# Fitting a Minibinder to the Sheet of a DUF4440 Protein

A phenylalanine presented its aromatic ring to the binder from a strand of the target, a DUF4440 domain-containing protein from Alphaproteobacteria. Neighbouring strands carried a mixture of aliphatic, polar and basic side chains. The binder was an 83-residue miniprotein.

Target sequence: MKQDLELIRGLEEELFKPSVRASPEALDRLLADGFVEFGRSGGVYEKAAVIRSLVGDSSEQRDVPAARDFVLRSLADDVVLLTYLSFRVANGREERHTLRSSIWRFIDGRWQMVFHQGTPAGPQT

Starting binder: SEEEENKKVVILYIIQMESKEGNIYKFFLVRKNGSYVVIDIKQNEKEFKTLKEAKEYLEKIRKEKGLELKGISRINAGLLDEQ

Every structure and every effect on binding described here came from computation, not experiment.

## 1. Tyr25→Ile and Gly78→Ser

Binder Tyr25, in strand 2, had no persistent target contact, while the backbone of loop residue Gly78 hydrogen-bonded to target Arg105. Relative to the running best, still the starting design, the pair seemed to leave predicted complex formation unaffected and was not kept. Neither new residue engaged the target, suggesting that the hydrogen bond was dispensable.

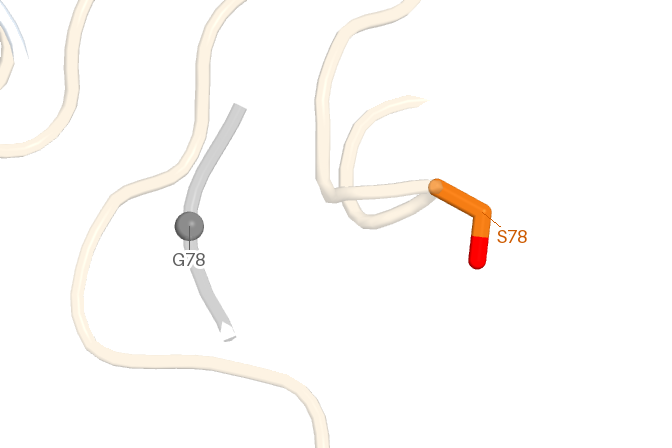
Gly78→Ser, with the old residue gray and the new orange; target residues, blue in the close-ups, are here too distant to be drawn. Each close-up shows one of several predicted models, with close polar atoms joined by dashes; some don't hold up in repeat predictions, and the text doesn't count them.

## 2. Phe28→Leu and Leu80→Ser

Binder Phe28, in strand 2, lay against target Leu81, Ser101, Ile103 and Phe115; loop residue Leu80 grazed target Arg105. The variant was expected to bind less avidly than the running best. It could not be placed reliably on the target. Leucine may have underfilled the ring's largely hydrophobic seat, although the mutations were not separated.

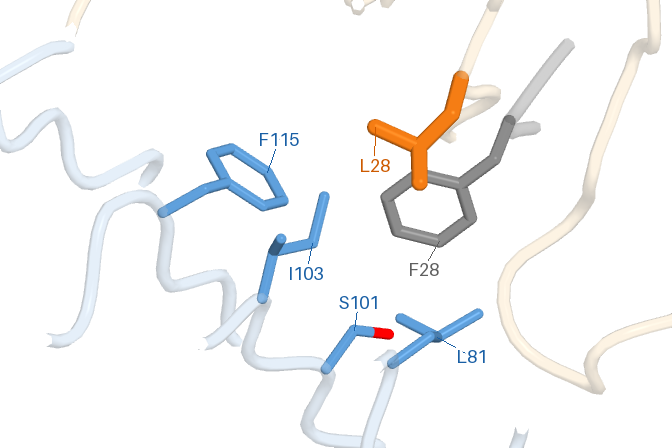
Phe28→Leu with target Leu81, Ser101, Ile103 and Phe115.

## 3. Leu79→Ile

Binder Leu79, in a loop, only brushed target Arg105. After the mutation, the modelled interface was plausibly as stable as before, and leucine stayed. Isoleucine made the same glancing contact, probably too light for side-chain branching to matter.

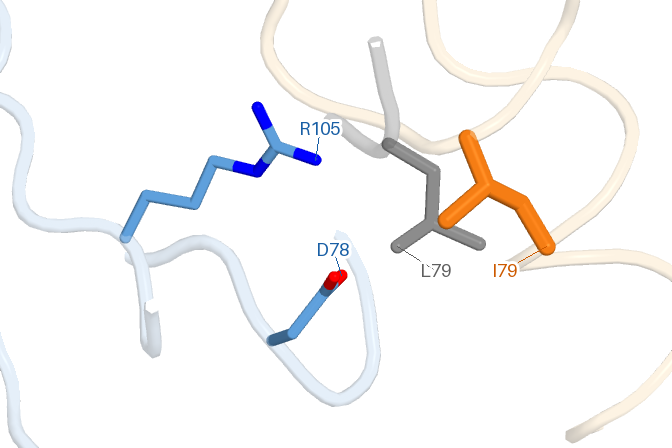
Leu79→Ile with target Asp78 and Arg105.

## 4. Ile41→Phe and Gln43→Trp

In the loop after strand 3, binder Ile41 rested on target Leu99 and Thr119. Binder Gln43 touched target Val71 and Thr83, hydrogen-bonding to Thr83 and, through its backbone, to Arg73. The computed verdict was strongly detrimental. No dependable binding geometry emerged. The large rings may have crowded the surface, and tryptophan lacked glutamine's amide, but neither mutation could be blamed alone.

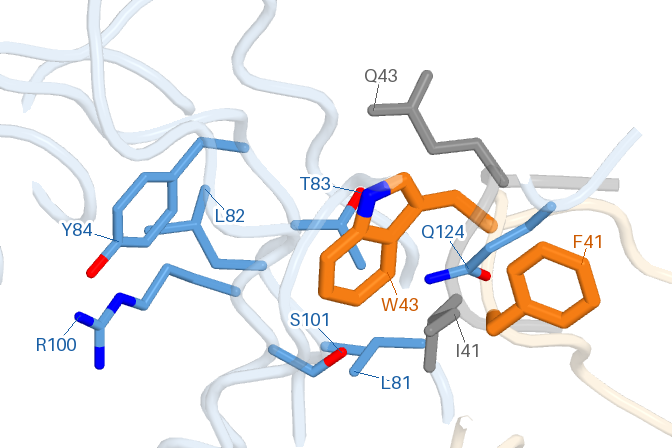
Ile41→Phe and Gln43→Trp, overlaid on the earlier pose, with target residues including Leu81, Thr83 and Ser101.

## 5. Val30→Ile

Binder Val30, in strand 2, scarcely reached target Leu75. Relative to the running best, isoleucine seemed to make no difference to predicted complex formation and was not adopted. It did pack against that leucine, but binder Glu45 lost its packing against target Arg73, perhaps offsetting the gain.

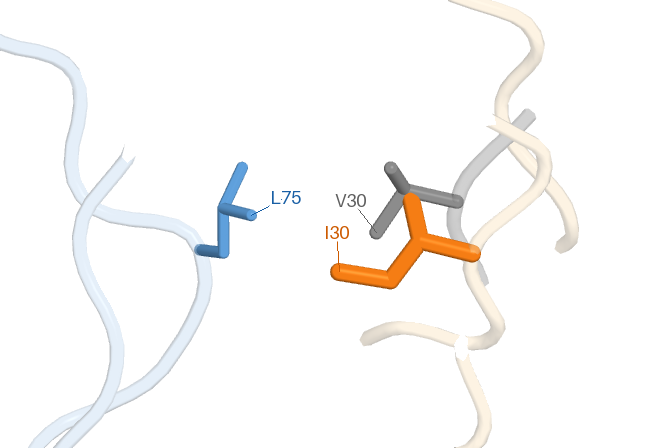
Val30→Ile with target Leu75.

## 6. Leu80→Gln

Binder Leu80 skimmed target Arg105 from its loop. The variant was expected to bind as avidly as the running best, which stood. Gln80 made no lasting contact, while binder Gln16 gained packing and a hydrogen bond to the backbone of target Gly42. This tolerance of a polar residue made Phe28→Leu the likelier cause of variant 2's decline.

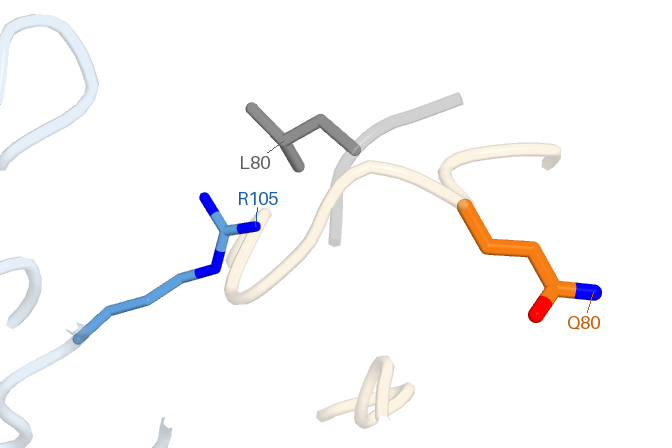
Leu80→Gln with target Arg105.

## 7. Ile75→Leu and Gly78→Ser

Binder Ile75, in strand 5, leaned on target Phe115, and Gly78 made its backbone hydrogen bond to target Arg105. The modelled interface was plausibly as stable as before, and neither mutation was retained. The new leucine still met Phe115, while serine only grazed Arg105. In this pose, either aliphatic isomer apparently sufficed.

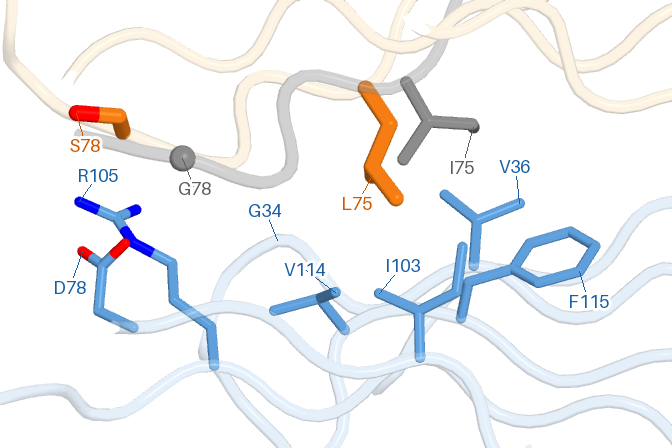
Ile75→Leu and Gly78→Ser with target residues including Ile103, Arg105 and Phe115.

## 8. Tyr25→Ile and Ile41→Thr

Binder Tyr25 had no regular partner, whereas Ile41 covered target Leu99 and Thr119. The computed verdict was severely detrimental. The variant had no trustworthy pose. Since Tyr25→Ile had been tolerated in variant 1, suspicion fell on threonine, smaller and more polar than isoleucine. Together with variant 4, this suggested that position 41 needed a medium-sized hydrophobic side chain.

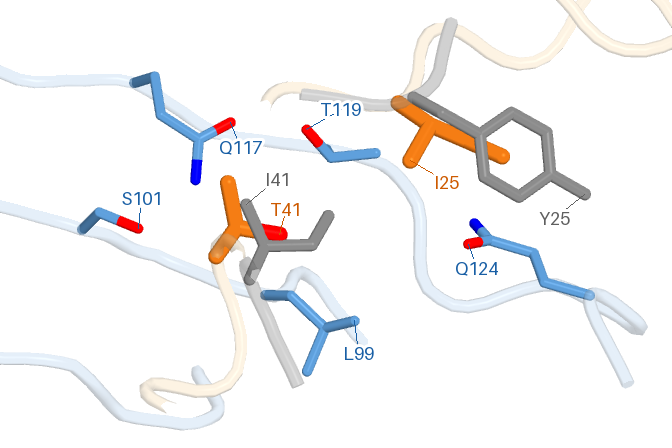
Tyr25→Ile and Ile41→Thr, overlaid on the earlier pose, with target residues including Leu99 and Thr119.

## 9. Tyr25→Ala and Ile39→Leu

Binder Tyr25 lacked a stable target contact, and Ile39, in strand 3, lay against target Arg73. Relative to the running best, the pair seemed to favor predicted complex formation, and this variant became the running best.

Ala25 remained unengaged and Leu39 still met Arg73. Binder Ile24 gained contact with target Gly42, while binder Gln43 and Glu45 lost some contacts. Leucine may have fitted the arginine's aliphatic stem better, but the contacts did not explain the gain or assign it to either mutation.

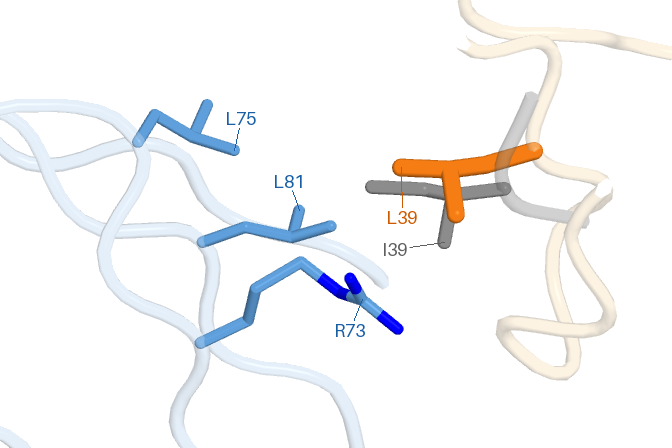
Ile39→Leu with target Arg73, Leu75 and Leu81.

## 10. Gln16→Ala

In the running best, binder Gln16 of strand 1 touched target Phe38 and Gly42 and hydrogen-bonded to the latter's backbone. The variant was expected to bind far less avidly and was discarded. Alanine kept only the Phe38 contact, and binder Ile24 left target Ser41 and Gly42 for Thr119. Glutamine's reach and amide probably secured this edge of the interface, which a methyl group could not do.

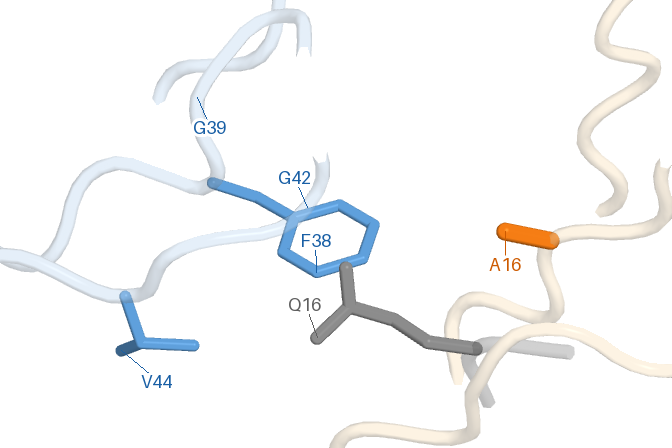
Gln16→Ala with target Phe38, Gly39, Gly42 and Val44.

## 11. Ser73→Tyr

Binder Ser73, in strand 5, sat against target Phe38. After the mutation, the modelled interface was plausibly far more stable, and the variant became the running best.

Tyrosine also packed on Phe38, and the binder shifted. Its Ile14 and Gln16 left that ring, Gln16 gained a hydrogen bond to target Thr119, and its Ile24 settled on target Leu99 and Thr119. An aromatic ring offers phenylalanine much more surface than serine does, and the benefit probably came from both this pairing and the new seating.

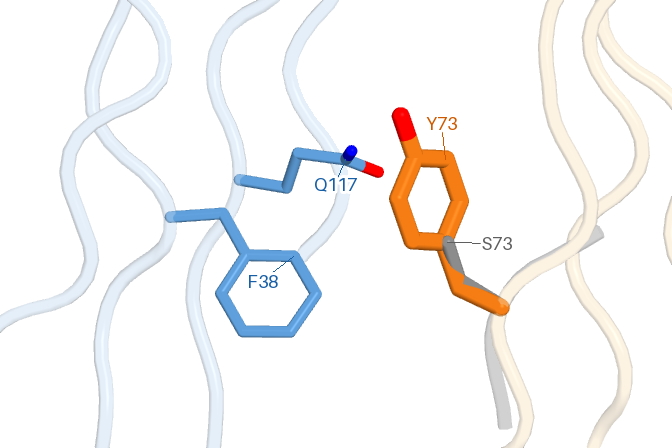
Ser73→Tyr with target Phe38 and Gln117.

## 12. Glu18→Arg

Binder Glu18, in strand 1, had no consistent target contact. The computed verdict on reversing its charge was detrimental. Arginine hydrogen-bonded to the backbone of target Ser41, but the pose moved: binder Gln16 returned to target Phe38 and Gly42, losing Thr119, and binder Ile24 left target Leu99 and Thr119. The new bond apparently did not repay the disturbance.

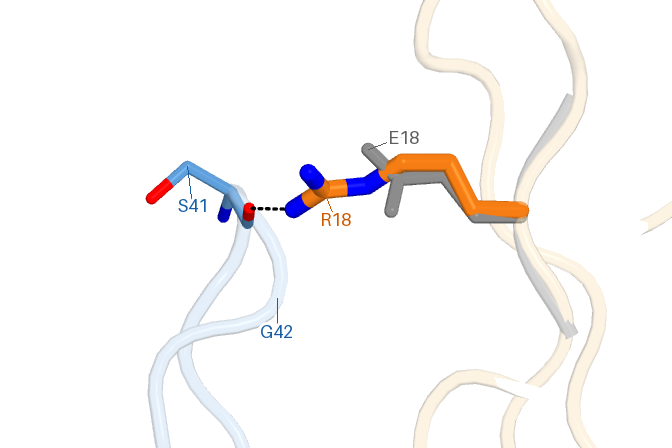
Glu18→Arg with target Ser41 and Gly42.

## 13. Ile75→Leu

Binder Ile75 now nestled among target Phe38, Ile103 and Phe115. Relative to the running best, leucine seemed to disfavor predicted complex formation. It exchanged Phe38 for target Val114, and as the pose shifted, binder Gln16 lost its bond to target Thr119. The same mutation had been tolerated in variant 7, so isoleucine's shape probably mattered only in the newer arrangement.

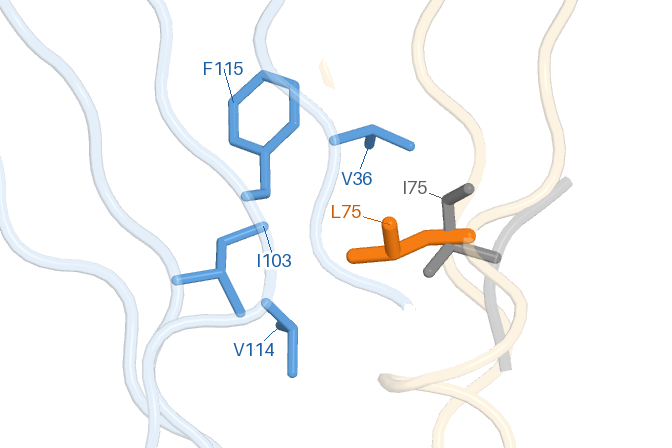
Ile75→Leu with target Val36, Ile103, Val114 and Phe115.

## 14. Asn23→Gln

Binder Asn23, in strand 2, lightly touched the target loop from Ala121 to Gln124. The variant was expected to bind less avidly than the running best. The longer amide still brushed that loop, though no longer Ala121. So small a change in contacts left the decline unexplained.

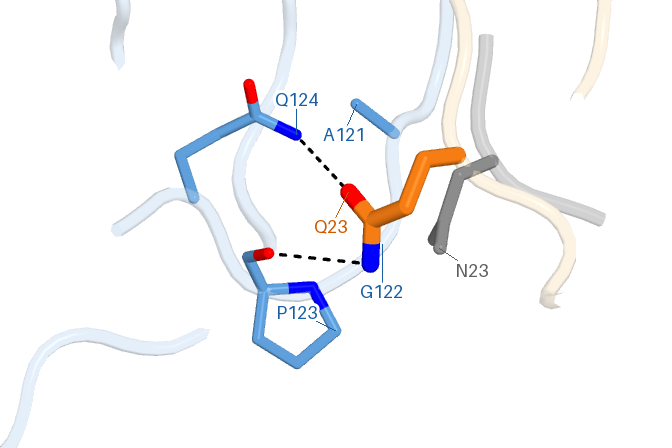
Asn23→Gln with target Ala121, Gly122, Pro123 and Gln124.

## 15. Glu18→Arg and Ala77→Leu

Binder Glu18 stood clear of the target, while loop residue Ala77 abutted target Ile103. The modelled interface was plausibly less stable. Arginine found no steady partner, leucine met target Val79 instead of Ile103, and the shifted binder again lost its Gln16 and Ile24 contacts with target Thr119. Glu18→Arg alone had done similar harm, leaving leucine's contribution uncertain.

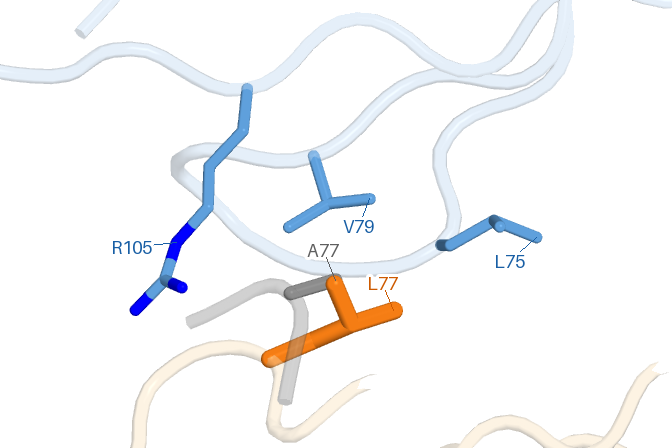
Ala77→Leu with target Leu75, Val79 and Arg105.

## 16. Gln16→His and Ala77→Leu

Binder Gln16 hydrogen-bonded to target Gln117 and Thr119, and Ala77 touched target Ile103. The computed verdict was strongly detrimental. In a shifted pose, histidine lay against target Ser41 without those bonds, leucine moved to target Val79, and binder Ile24 lost its backbone bond to target Ala121. The stiffer imidazole probably could not reproduce glutamine's geometry, although leucine may have contributed.

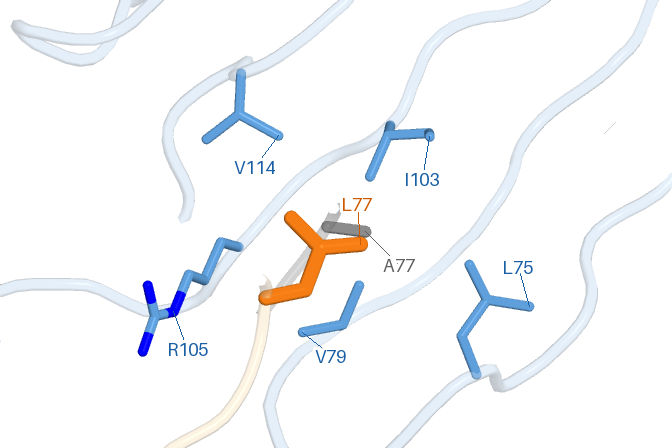
Ala77→Leu with target residues including Val79, Ile103 and Arg105.

## 17. Gln16→His and Ile75→Leu

Binder Gln16 bridged target Gln117 and Thr119, while Ile75 contacted target Phe38, Ile103 and Phe115. Relative to the running best, the pair seemed to strongly disfavor predicted complex formation. The binder shifted, histidine rested on target Phe38 and Gly42 without hydrogen bonds, and leucine only skimmed target Val36, Ile103 and Val114. The decline exceeded that from Ile75→Leu alone, implicating the loss of glutamine.

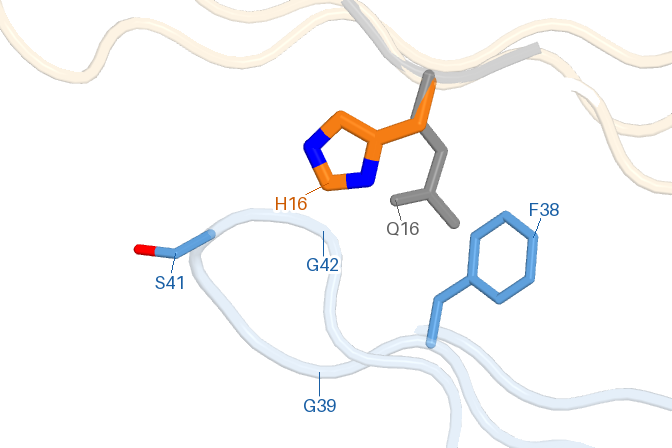
Gln16→His with target Phe38, Gly39, Ser41 and Gly42.

## What the target favored

The best design overall was variant 11, carrying Tyr25→Ala, Ile39→Leu and Ser73→Tyr. It was predicted to bind far better than the start, with a confidently modelled interface.

Final binder: SEEEENKKVVILYIIQMESKEGNIAKFFLVRKNGSYVVLDIKQNEKEFKTLKEAKEYLEKIRKEKGLELKGIYRINAGLLDEQ

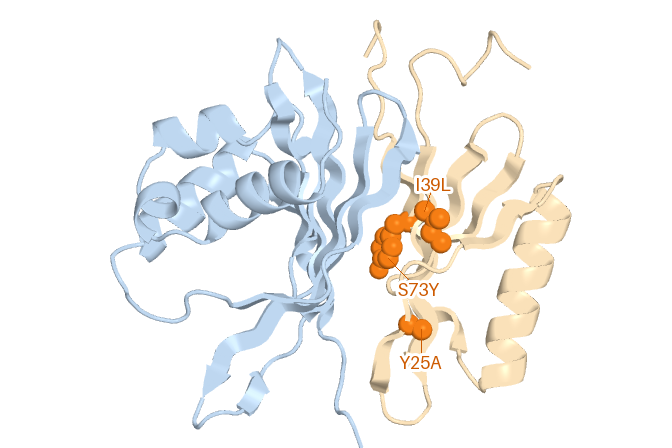
The final complex, with the target pale blue, the binder pale orange and side chains differing from the start as orange spheres.

The predictions favored an aromatic residue at binder position 73 against target Phe38, with isoleucine at 75 meeting target Phe38, Ile103 and Phe115. They favored glutamine at binder position 16, hydrogen-bonding to target Gln117 and Thr119, and retention of Asn23, beside the backbone bond from binder Ile24 to target Ala121. Evidence from paired mutations also supported binder Phe28 over target Leu81 and Ser101, a medium aliphatic residue at 41, and leucine at 39 against target Arg73.

Binder positions 25, 30 and 78 to 80 tolerated some substitutions in the starting design. The predictions discouraged alanine or histidine at binder position 16, arginine at 18, leucine at 75 once Tyr73 was present and, less certainly, bulky rings at 41 and 43 or threonine at 41. An added contact was not enough when it cost the binder its seating on target Leu99 and Thr119.